Engineer: How does a binder grip a sheet whose aromatic side chains lie open to water, ringed by flexible, charged residues? That is the problem posed by this CSD domain-containing protein from Enterocloster.

The target sequence is: MKGTVKWFISQKGYGFITGEDKKDYFFHYSQIRMKGCKGLLKGDRVYFEVSEPDKSNRVQALNVEPVLTLAMVTDELAKEGLHPKRIRDKGVHGWYVVNESEIPVVDKKMDLMELAAYAGFSINEE

The starting design, a 94-residue minibinder, is: SIEEIFEDYEGEGEDLKEEIEEDMASMLDYLSGYEDKELAKLAKKAYKIKKLEELKKLEKEVKEFFEREPYENAREVFEYYLELLSFLIEAEEQ

In silico complex, binder last:
């Protein structure tokens, strides 16, 4: 099933994914299929499996596979000497793509999907 | 801790409060979906709490419940819900 990370608490090691069925699924960080430090951010795109129900008829997300994350986009931009710079002014959310001198290379505030497209990722399902 | 909360949330002021409350609503929905009457009752109490004194009392009840019932995912979600609730109550009292 496809999903989007709703939130993830790195200090507690768990979070929730909103599935394509619009239901929220608990996940533990041990279910994240990535190398290195396991962590996800709000808005990260994933595939996951739904567990069998437990004794209390609850399910969770298993085998959470990152599809498109801010970390992936950041790593790709870094190959060109670029990085995303977050905008935090007055509740406005987004990024500029900046160079090593912190200067925007495009005069456009981007969301995660726009950053991904700029970095060269194909977004088939958006 | 407050620093840990600020690391997990992007908003400021009223936007921060709304962001936290949205996540707390998801946590309550998750907890309320359990087929366990005592857990559901505790979750309903948590929704109604407005004062720190009441919160401290509920924290003890929740801890004692999870010592008897091995719902580890529910325990971690409920404990974080109560940390966020404590943060919001203390912010309102300033």
């Amino acid at each position: 099933m496809k999903g989007t990370v709703k939130w993830f608490i790195s200090q507690k090691g768990y979070g929730f994914i909103t599935g394509e069925d619009k239901k929220d699924y608990f996940f533990h960080y041990s279910q994240i299929r990535m190398k290195g430090c396991k962590g996800l951010l709000k808005g990260d795109r994933v595939y996951f499996e739904v567990s069998e129900p437990d004794k209390s008829n609850r399910v969770q997300a298993l085998n959470v596979e990152p599809v498109l994350t801010l970390a992936m986009v950041t790593d790709e931009l870094a190959k060109e000497g670029l990085h995303p710079k977050r905008i935090r002014d007055k509740g406005v959310h987004g990024w500029y793509v900046v160079n090593e001198s912190e200067i925007p290379v495009v005069d456009k505030k981007m969301d995660l999907m726009e950053l991904a497209a700029y970095a060269g990722f194909s977004i088939n399902e958006e | 801790s407050i620093e840990e909360i600020f690391e997990d949330y992007e908003g400021e002021g009223e936007d921060l409060k709304e962001e936290i409350e949205e996540d707390m609503a998801s946590m309550l929905d998750y907890l309320s979906g359990y087929e366990d009457k005592e857990l559901a009752k505790l979750a309903k109490k948590a929704y109604k709490i407005k004062k720190l004194e009441e919160l401290k009392k509920l924290e003890k009840e929740v801890k004692e419940f999870f010592e008897r019932e091995p719902y580890e995912n529910a325990r971690e979600v409920f404990e974080y819900y109560l940390e966020l609730l404590s943060f919001l109550i203390e912010a309102e009292e300033q």

Analyst: All structures and binding outcomes here are predictions from evaluating modelled interfaces, not measurements. The binder meets the target mainly through helices 2 and 5 and nearby loops. Mutations are always in the binder, and each round starts from the running best.

Engineer: Were the binder to carry M27I and G33L, how would it fare against the starting design?

Analyst: Likely worse, so neither is kept. Both sit in helix 2, where M27 rests against target W7 and G33 grazes target S56 and R58. The variant has no reliable placement. A branched isoleucine may fit the ring poorly, or leucine may crowd the glycine's spot, but the two cannot be separated.

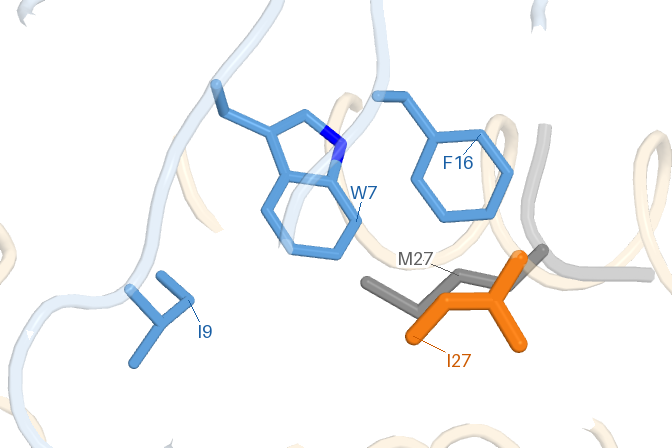
M27I near target W7, I9 and F16, with the old side chain gray, the new one orange and target residues blue. The close-ups each come from a single predicted structure, whose polar contacts are dashed; the text follows the consensus of the predictions, so the two can differ.

Engineer: Would a variant with M27E and Y80F be preferred over the running best?

Analyst: Yes, it is predicted to bind better, and both mutations carry forward. E27 still lies against target W7 and adds a hydrogen bond to target Y14. In helix 5, F80 keeps the tyrosine's contacts with target I9 and K12 and also reaches W7 and Y14. Elsewhere, binder D8 gains hydrogen bonding to target S10, while binder E76 loses its hold on target Y14. The new polar partner, the less polar ring, or both could explain the gain.

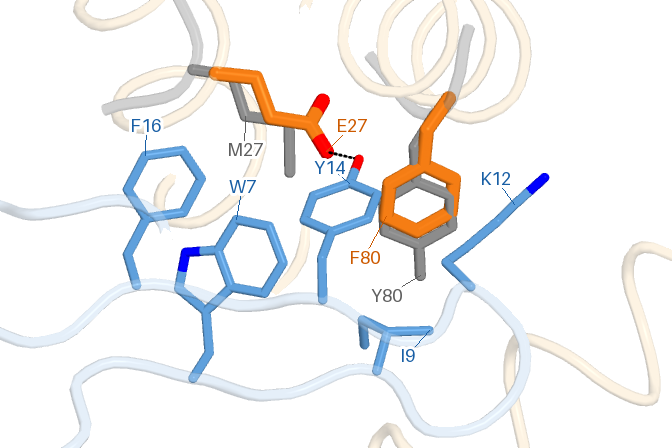
Y80F and M27E with target W7, I9, K12, Y14 and F16.

Engineer: Is binding impaired by G33T with V77M?

Analyst: Yes, severely in the prediction, and both are dropped. The backbone of G33 hydrogen-bonds to target R58, and V77 in helix 5 sits against target Y14 and F26. With both enlarged, no dependable complex emerges, which suggests that at least one position is short of room.

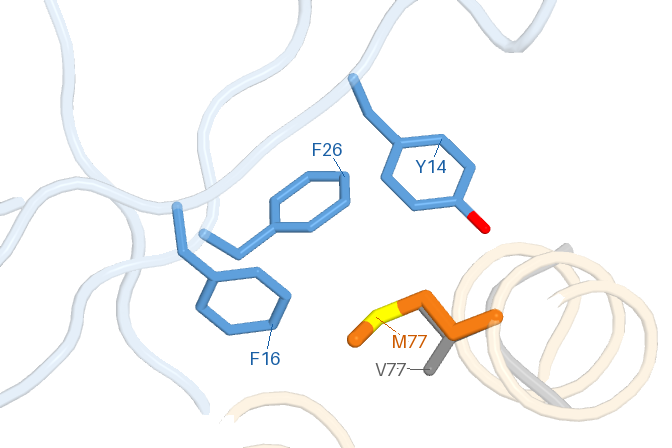
V77M with target Y14, F16 and F26.

Engineer: Would E10S with S26E be expected to raise or lower binding?

Analyst: Lower it sharply, most likely, so the running best stays. Loop residue E10 forms a salt bridge with target R86. S26, in helix 2, hydrogen-bonds to target K6 and W7 and nestles against W7 and F16. The variant cannot be placed with confidence. Losing the bridge could hurt, as could pushing a carboxylate against those rings.

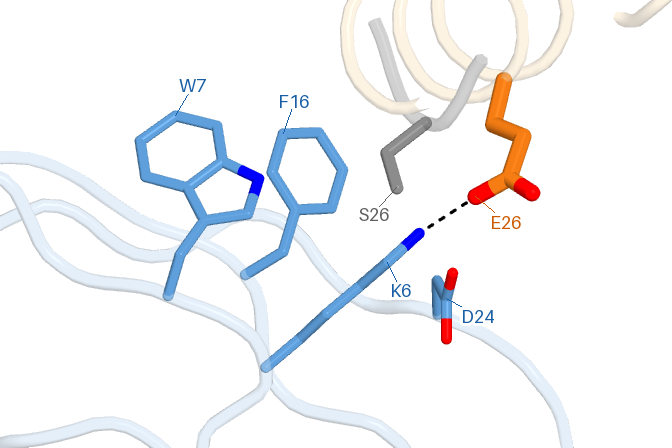
S26E with target K6, W7, F16 and D24.

Engineer: How would the binder fare with Y30V alone?

Analyst: Likely far worse, and it is set aside. Y30 extends from helix 2 across target F16, F26 and R58, and with valine there is no convincing bound arrangement. A broad ring suits both aromatic neighbours and an arginine, whereas valine is probably too short to span them.

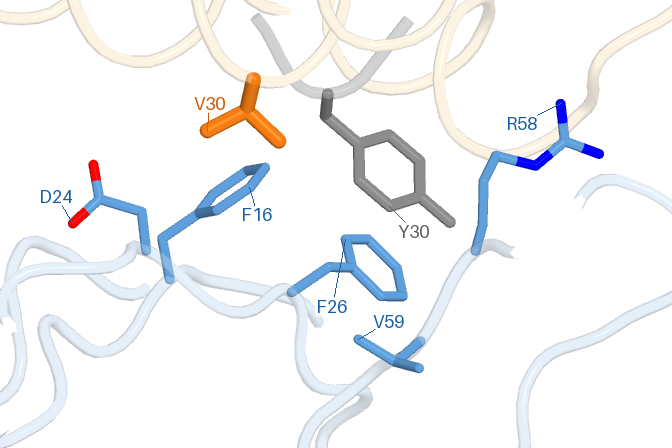
Y30V with target F16, D24, F26, R58 and V59.

Engineer: Would the E76M variant be preferred for engaging the target?

Analyst: Yes, its modelled binding is better, and it becomes the running best. E76, in helix 5, only brushes target K12 and Y14, while methionine settles onto target Y14 and F26. Binder I5 also picks up target Q11. A flexible nonpolar chain plausibly covers these rings without the cost of stripping water from a charge.

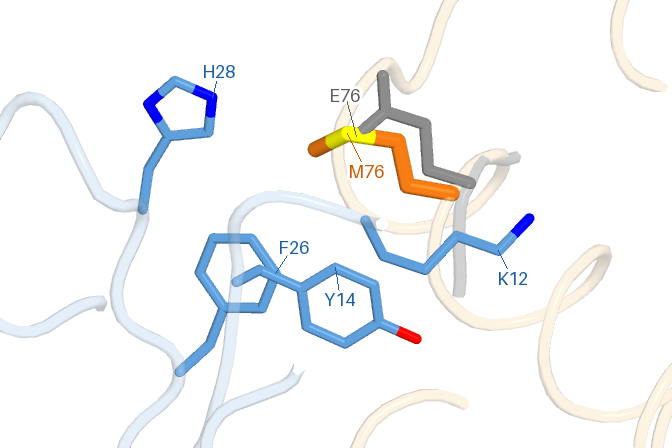
E76M with target K12, Y14, F26 and H28.

Engineer: Does Y34F impair binding?

Analyst: No, binding is predicted to be preserved, though without a gain the tyrosine stays. Either ring at this loop position leans on target S56 and R58, so the hydroxyl seems dispensable. Small shifts accompany the swap: binder Y30 loses a backbone hydrogen bond to target R58, and binder E10 gains one to target R88.

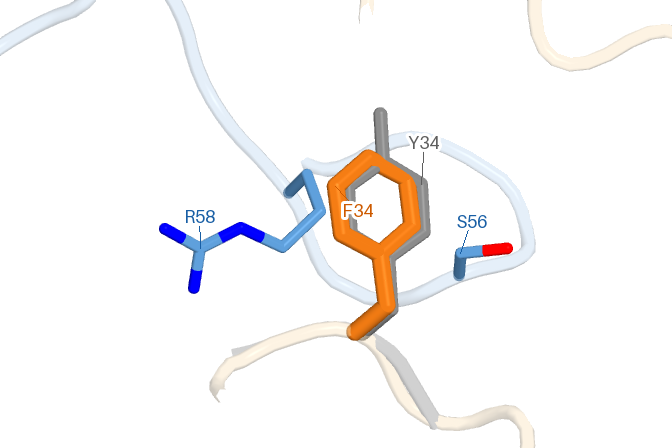
Y34F with target S56 and R58.

Engineer: With M76 now in place, would Y30V raise or lower binding?

Analyst: It is expected to lower it greatly, so Y30 remains. The tyrosine covers target F16, F26 and R58, with its backbone hydrogen-bonded to that arginine. The valine variant again lacks a trustworthy placement, so the extra packing from helix 5 apparently cannot replace this ring.

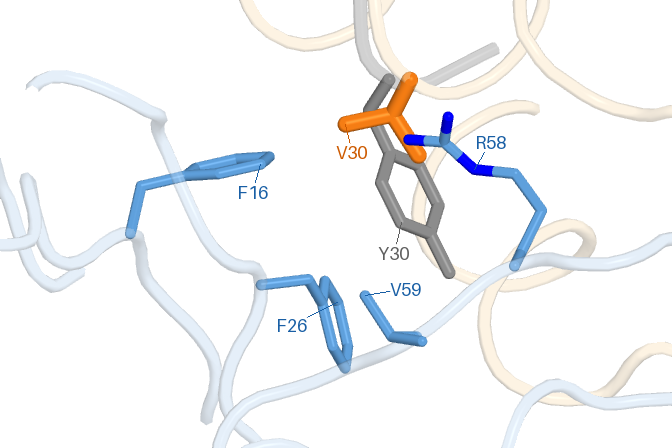
Y30V with target F16, F26, R58 and V59.

Engineer: Were the binder to carry E27M and F80Y, how would it compare?

Analyst: Likely worse, and this return to the starting residues is discarded. Methionine keeps the contact with target W7 but gives up the hydrogen bond to target Y14. Y80 touches target W7, I9 and K12 but no longer Y14. That mirrors the second round and points to Y14 as a valuable partner, without showing which mutation matters more.

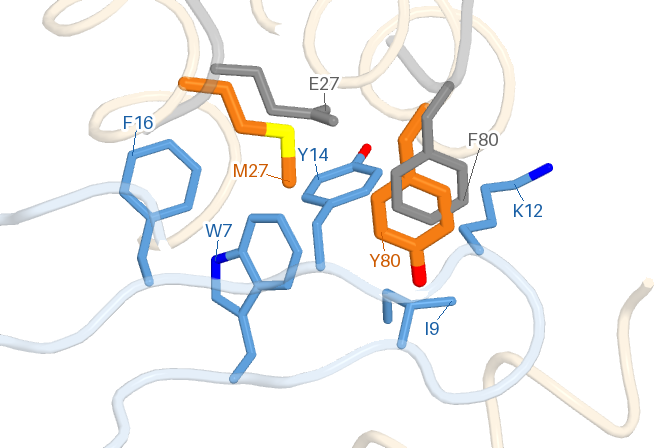
F80Y and E27M with target W7, I9, K12, Y14 and F16.

Engineer: Would Y34E be preferred over the running best?

Analyst: No, the running best is predicted to bind far better and stays. Y34 lies along target S56 and R58, and the glutamate variant finds no well-defined position. An acid beside an arginine may look attractive, but since phenylalanine is tolerated, the site appears to want a flat ring.

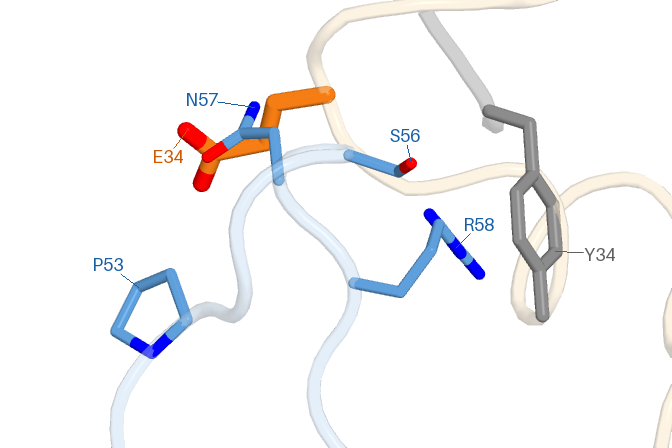
Y34E, laid onto the earlier design's pose, with target P53, S56, N57 and R58.

Engineer: Is binding impaired by E10H with E27W?

Analyst: Yes, the computed loss is large, and neither is kept. Histidine gives up the salt bridge to target R86 and hardly reaches it. W27 still meets target W7 but lacks the hydrogen bond to target Y14, and binder S26 loses its grip on W7. New contacts with target K55 do not compensate. The bulky indole may displace its neighbours, though the lost bridge could also contribute.

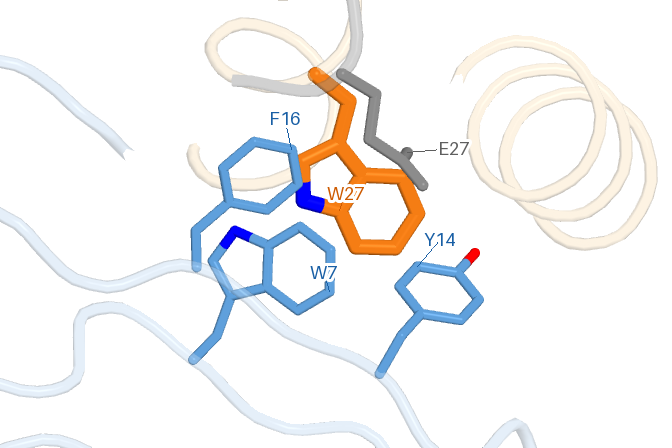
E27W with target W7, Y14 and F16.

Engineer: Would N73V be expected to raise or lower binding?

Analyst: Lower it, most likely, so N73 stays. Both asparagine and valine touch target F26 from helix 5, so the contacts do not explain the loss. A nonpolar side chain beside an aromatic ring is evidently no guarantee of improvement.

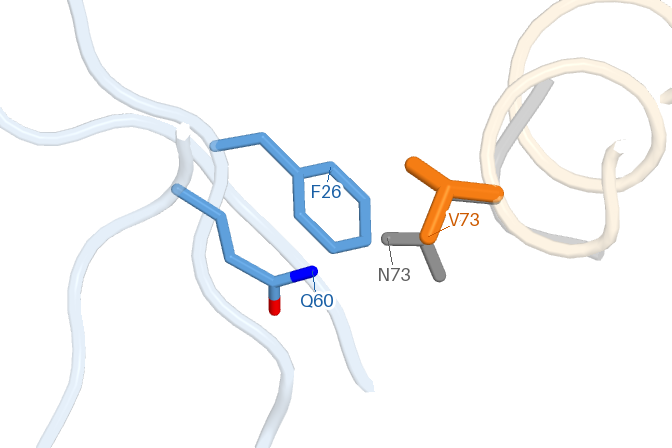
N73V with target F26 and Q60.

Engineer: How would the binder fare with Y9F and E83D?

Analyst: Likely worse, and both are left behind. Loop residue Y9 touches target I9, whereas phenylalanine finds no lasting partner. In helix 5, the shorter D83 retains the salt bridge to target K12. Binder S26 also loses its hydrogen bond to target W7. Those losses may explain the decline, but neither mutation is isolated.

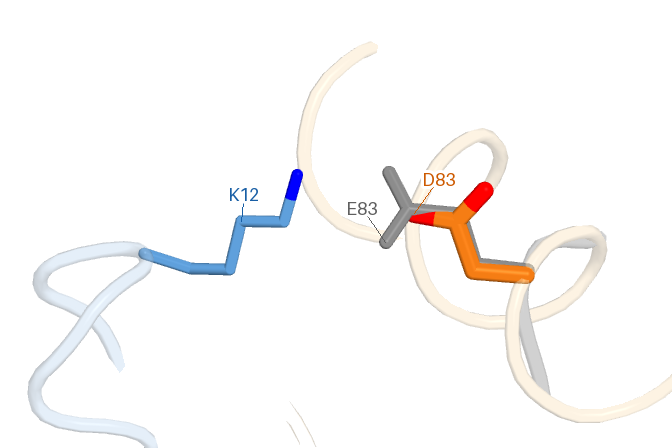
E83D with target K12.

Engineer: Would a variant with Y71F and N73L be preferred?

Analyst: No, the running best has better predicted binding and is retained. Either ring at loop position 71 only skims target S56, and leucine meets target F26 as asparagine does. The contacts offer no explanation, although this and N73V together hint that position 73 favors asparagine over aliphatic residues.

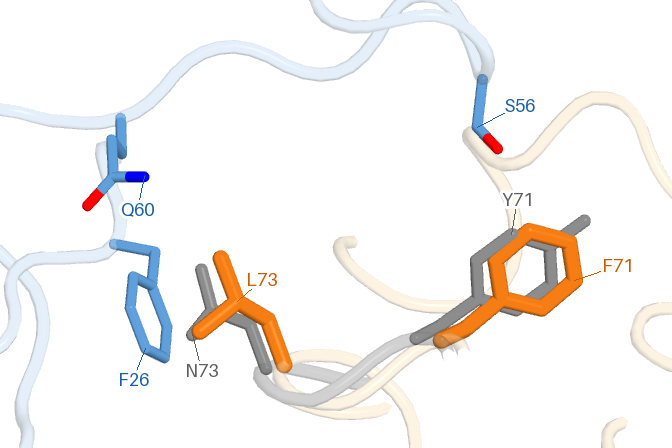
N73L and Y71F with target F26, S56 and Q60.

Engineer: Do V77I and E83R impair binding?

Analyst: No, modelled binding is about the same, and the running best is unchanged. Isoleucine keeps valine's contacts with target Y14 and F26. R83 loses the salt bridge to target K12, but binder E27 forms one with that lysine instead. The bridge from position 83 may therefore be replaceable, unless the two mutations offset each other.

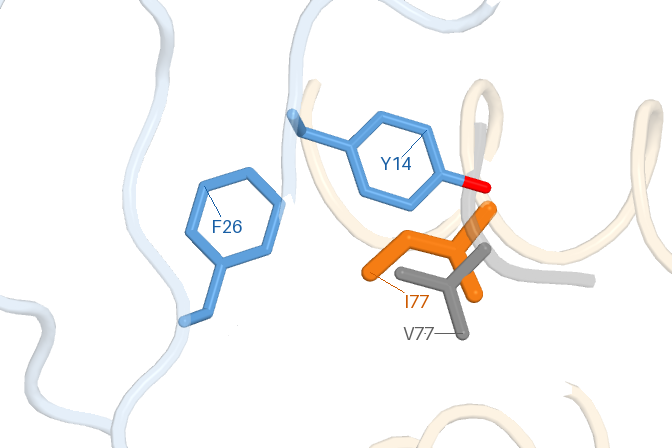
V77I with target Y14 and F26.

Engineer: Would V77M alone raise or lower binding?

Analyst: It is expected to lower it, so valine stays. Methionine adds target F16 to the contacts with Y14 and F26, but binder F80 loses target Y14 and binder I5 loses target Q11. The longer chain may nudge its neighbours away, where compact valine or isoleucine fits. The steeper fall in the third round suggests that G33T adds harm, though the background differs.

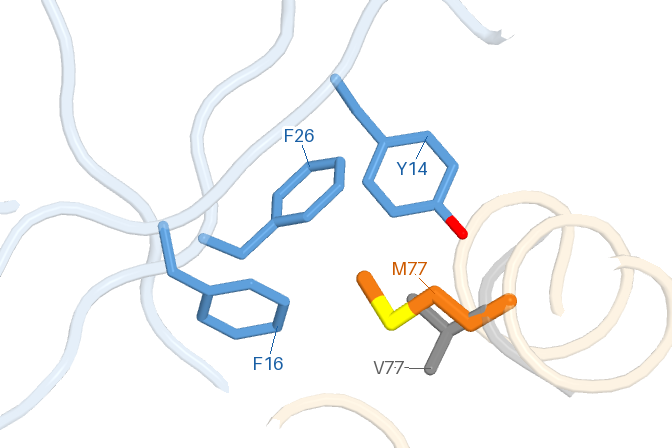
V77M with target Y14, F16 and F26.

Engineer: Were the binder to carry Y9M and Y30V, how would it fare?

Analyst: Likely far worse, and neither carries forward. Y9 normally meets target I9, and Y30 spans target F16, F26 and R58. The variant yields no credible complex. Y30V is that damaging by itself, so this says little about methionine at position 9.

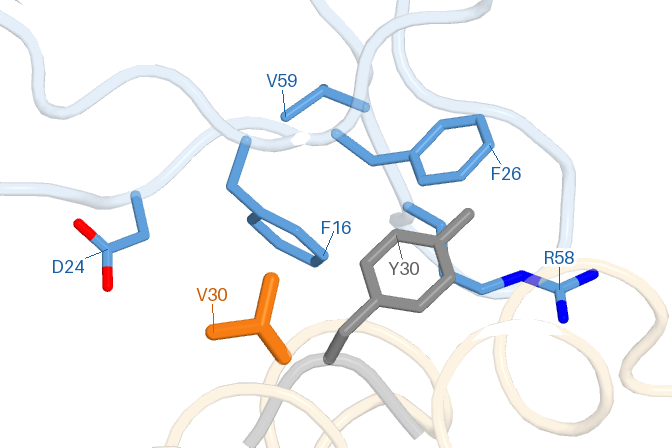
Y30V with target F16, D24, F26, R58 and V59.

Engineer: Would S26K with M76E be preferred?

Analyst: No, the running best is predicted to bind far better and stands. S26 hydrogen-bonds to target K6 and W7, M76 covers target Y14 and F26, and without them the binder's placement is uncertain. M76E undoes a gain, but earlier designs form a complex with E76, so the lysine probably adds harm through its length or its positive charge beside target K6.

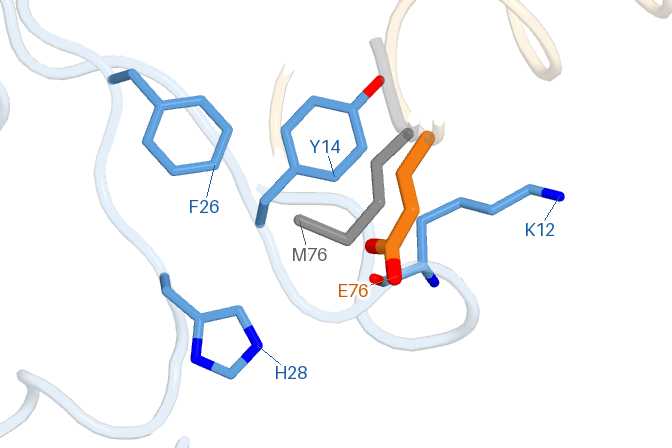
M76E, laid onto the earlier design's pose, with target K12, Y14, F26 and H28.

Engineer: Is binding impaired by D23I with S26T?

Analyst: Not at all; it is predicted to be enhanced, and both are kept. In helix 2, I23 gives up aspartate's hydrogen bond to target W7 but still lies against the ring. T26 preserves serine's hydrogen bonds to target K6 and W7 and also reaches F16. Binder V77 gains target F16 too, while binder Y9 shifts from target I9 to R88. More nonpolar cover with the hydroxyl retained is a plausible reason, but the credit belongs to the pair.

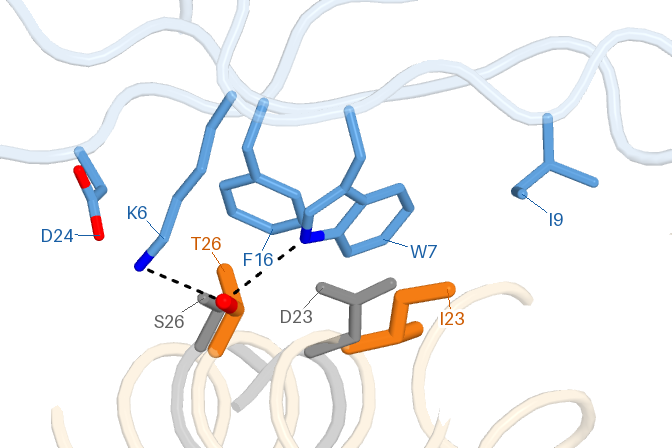
S26T and D23I with target K6, W7, I9, F16 and D24.

Engineer: Which design is best overall?

Analyst: The one carrying D23I, S26T, M27E, E76M and Y80F. It is predicted to bind far better than the start, with a confidently modelled interface.

Its sequence is: SIEEIFEDYEGEGEDLKEEIEEIMATELDYLSGYEDKELAKLAKKAYKIKKLEELKKLEKEVKEFFEREPYENARMVFEFYLELLSFLIEAEEQ

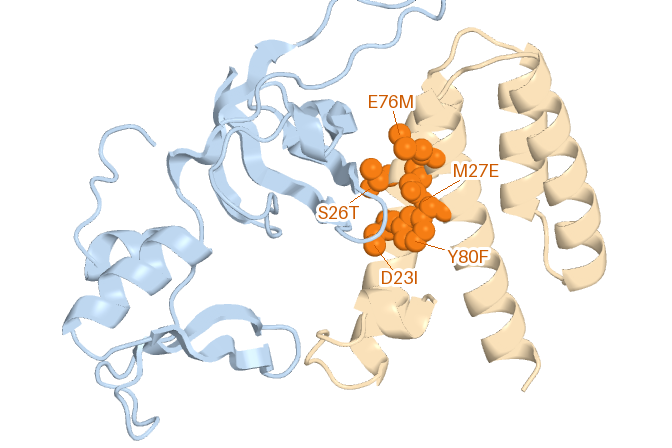
The whole final complex, with the target pale blue, the binder pale orange and side chains that differ from the start as orange spheres.

Engineer: What does this target want from a binder?

Analyst: The predictions favor covering target W7, Y14, F16 and F26 with well-fitted side chains while offering hydrogen bonds at the edges. On binder helix 2, that means tyrosine at 30 and a small hydroxyl-bearing residue at 26, with isoleucine at 23 and glutamate at 27 each supported as part of a pair. The following loop needs an aromatic ring at 34, against target S56 and R58. On helix 5, they favor asparagine at 73, methionine at 76, a compact branched residue at 77 and, alongside E27, phenylalanine at 80. The salt bridge from 83 looks negotiable.

They disfavor valine at 30, glutamate at 34, aliphatic residues at 73 and methionine at 77. Long charged residues at 26, tryptophan at 27 and replacements for glycine at 33 also look risky, though that evidence comes only from paired mutations.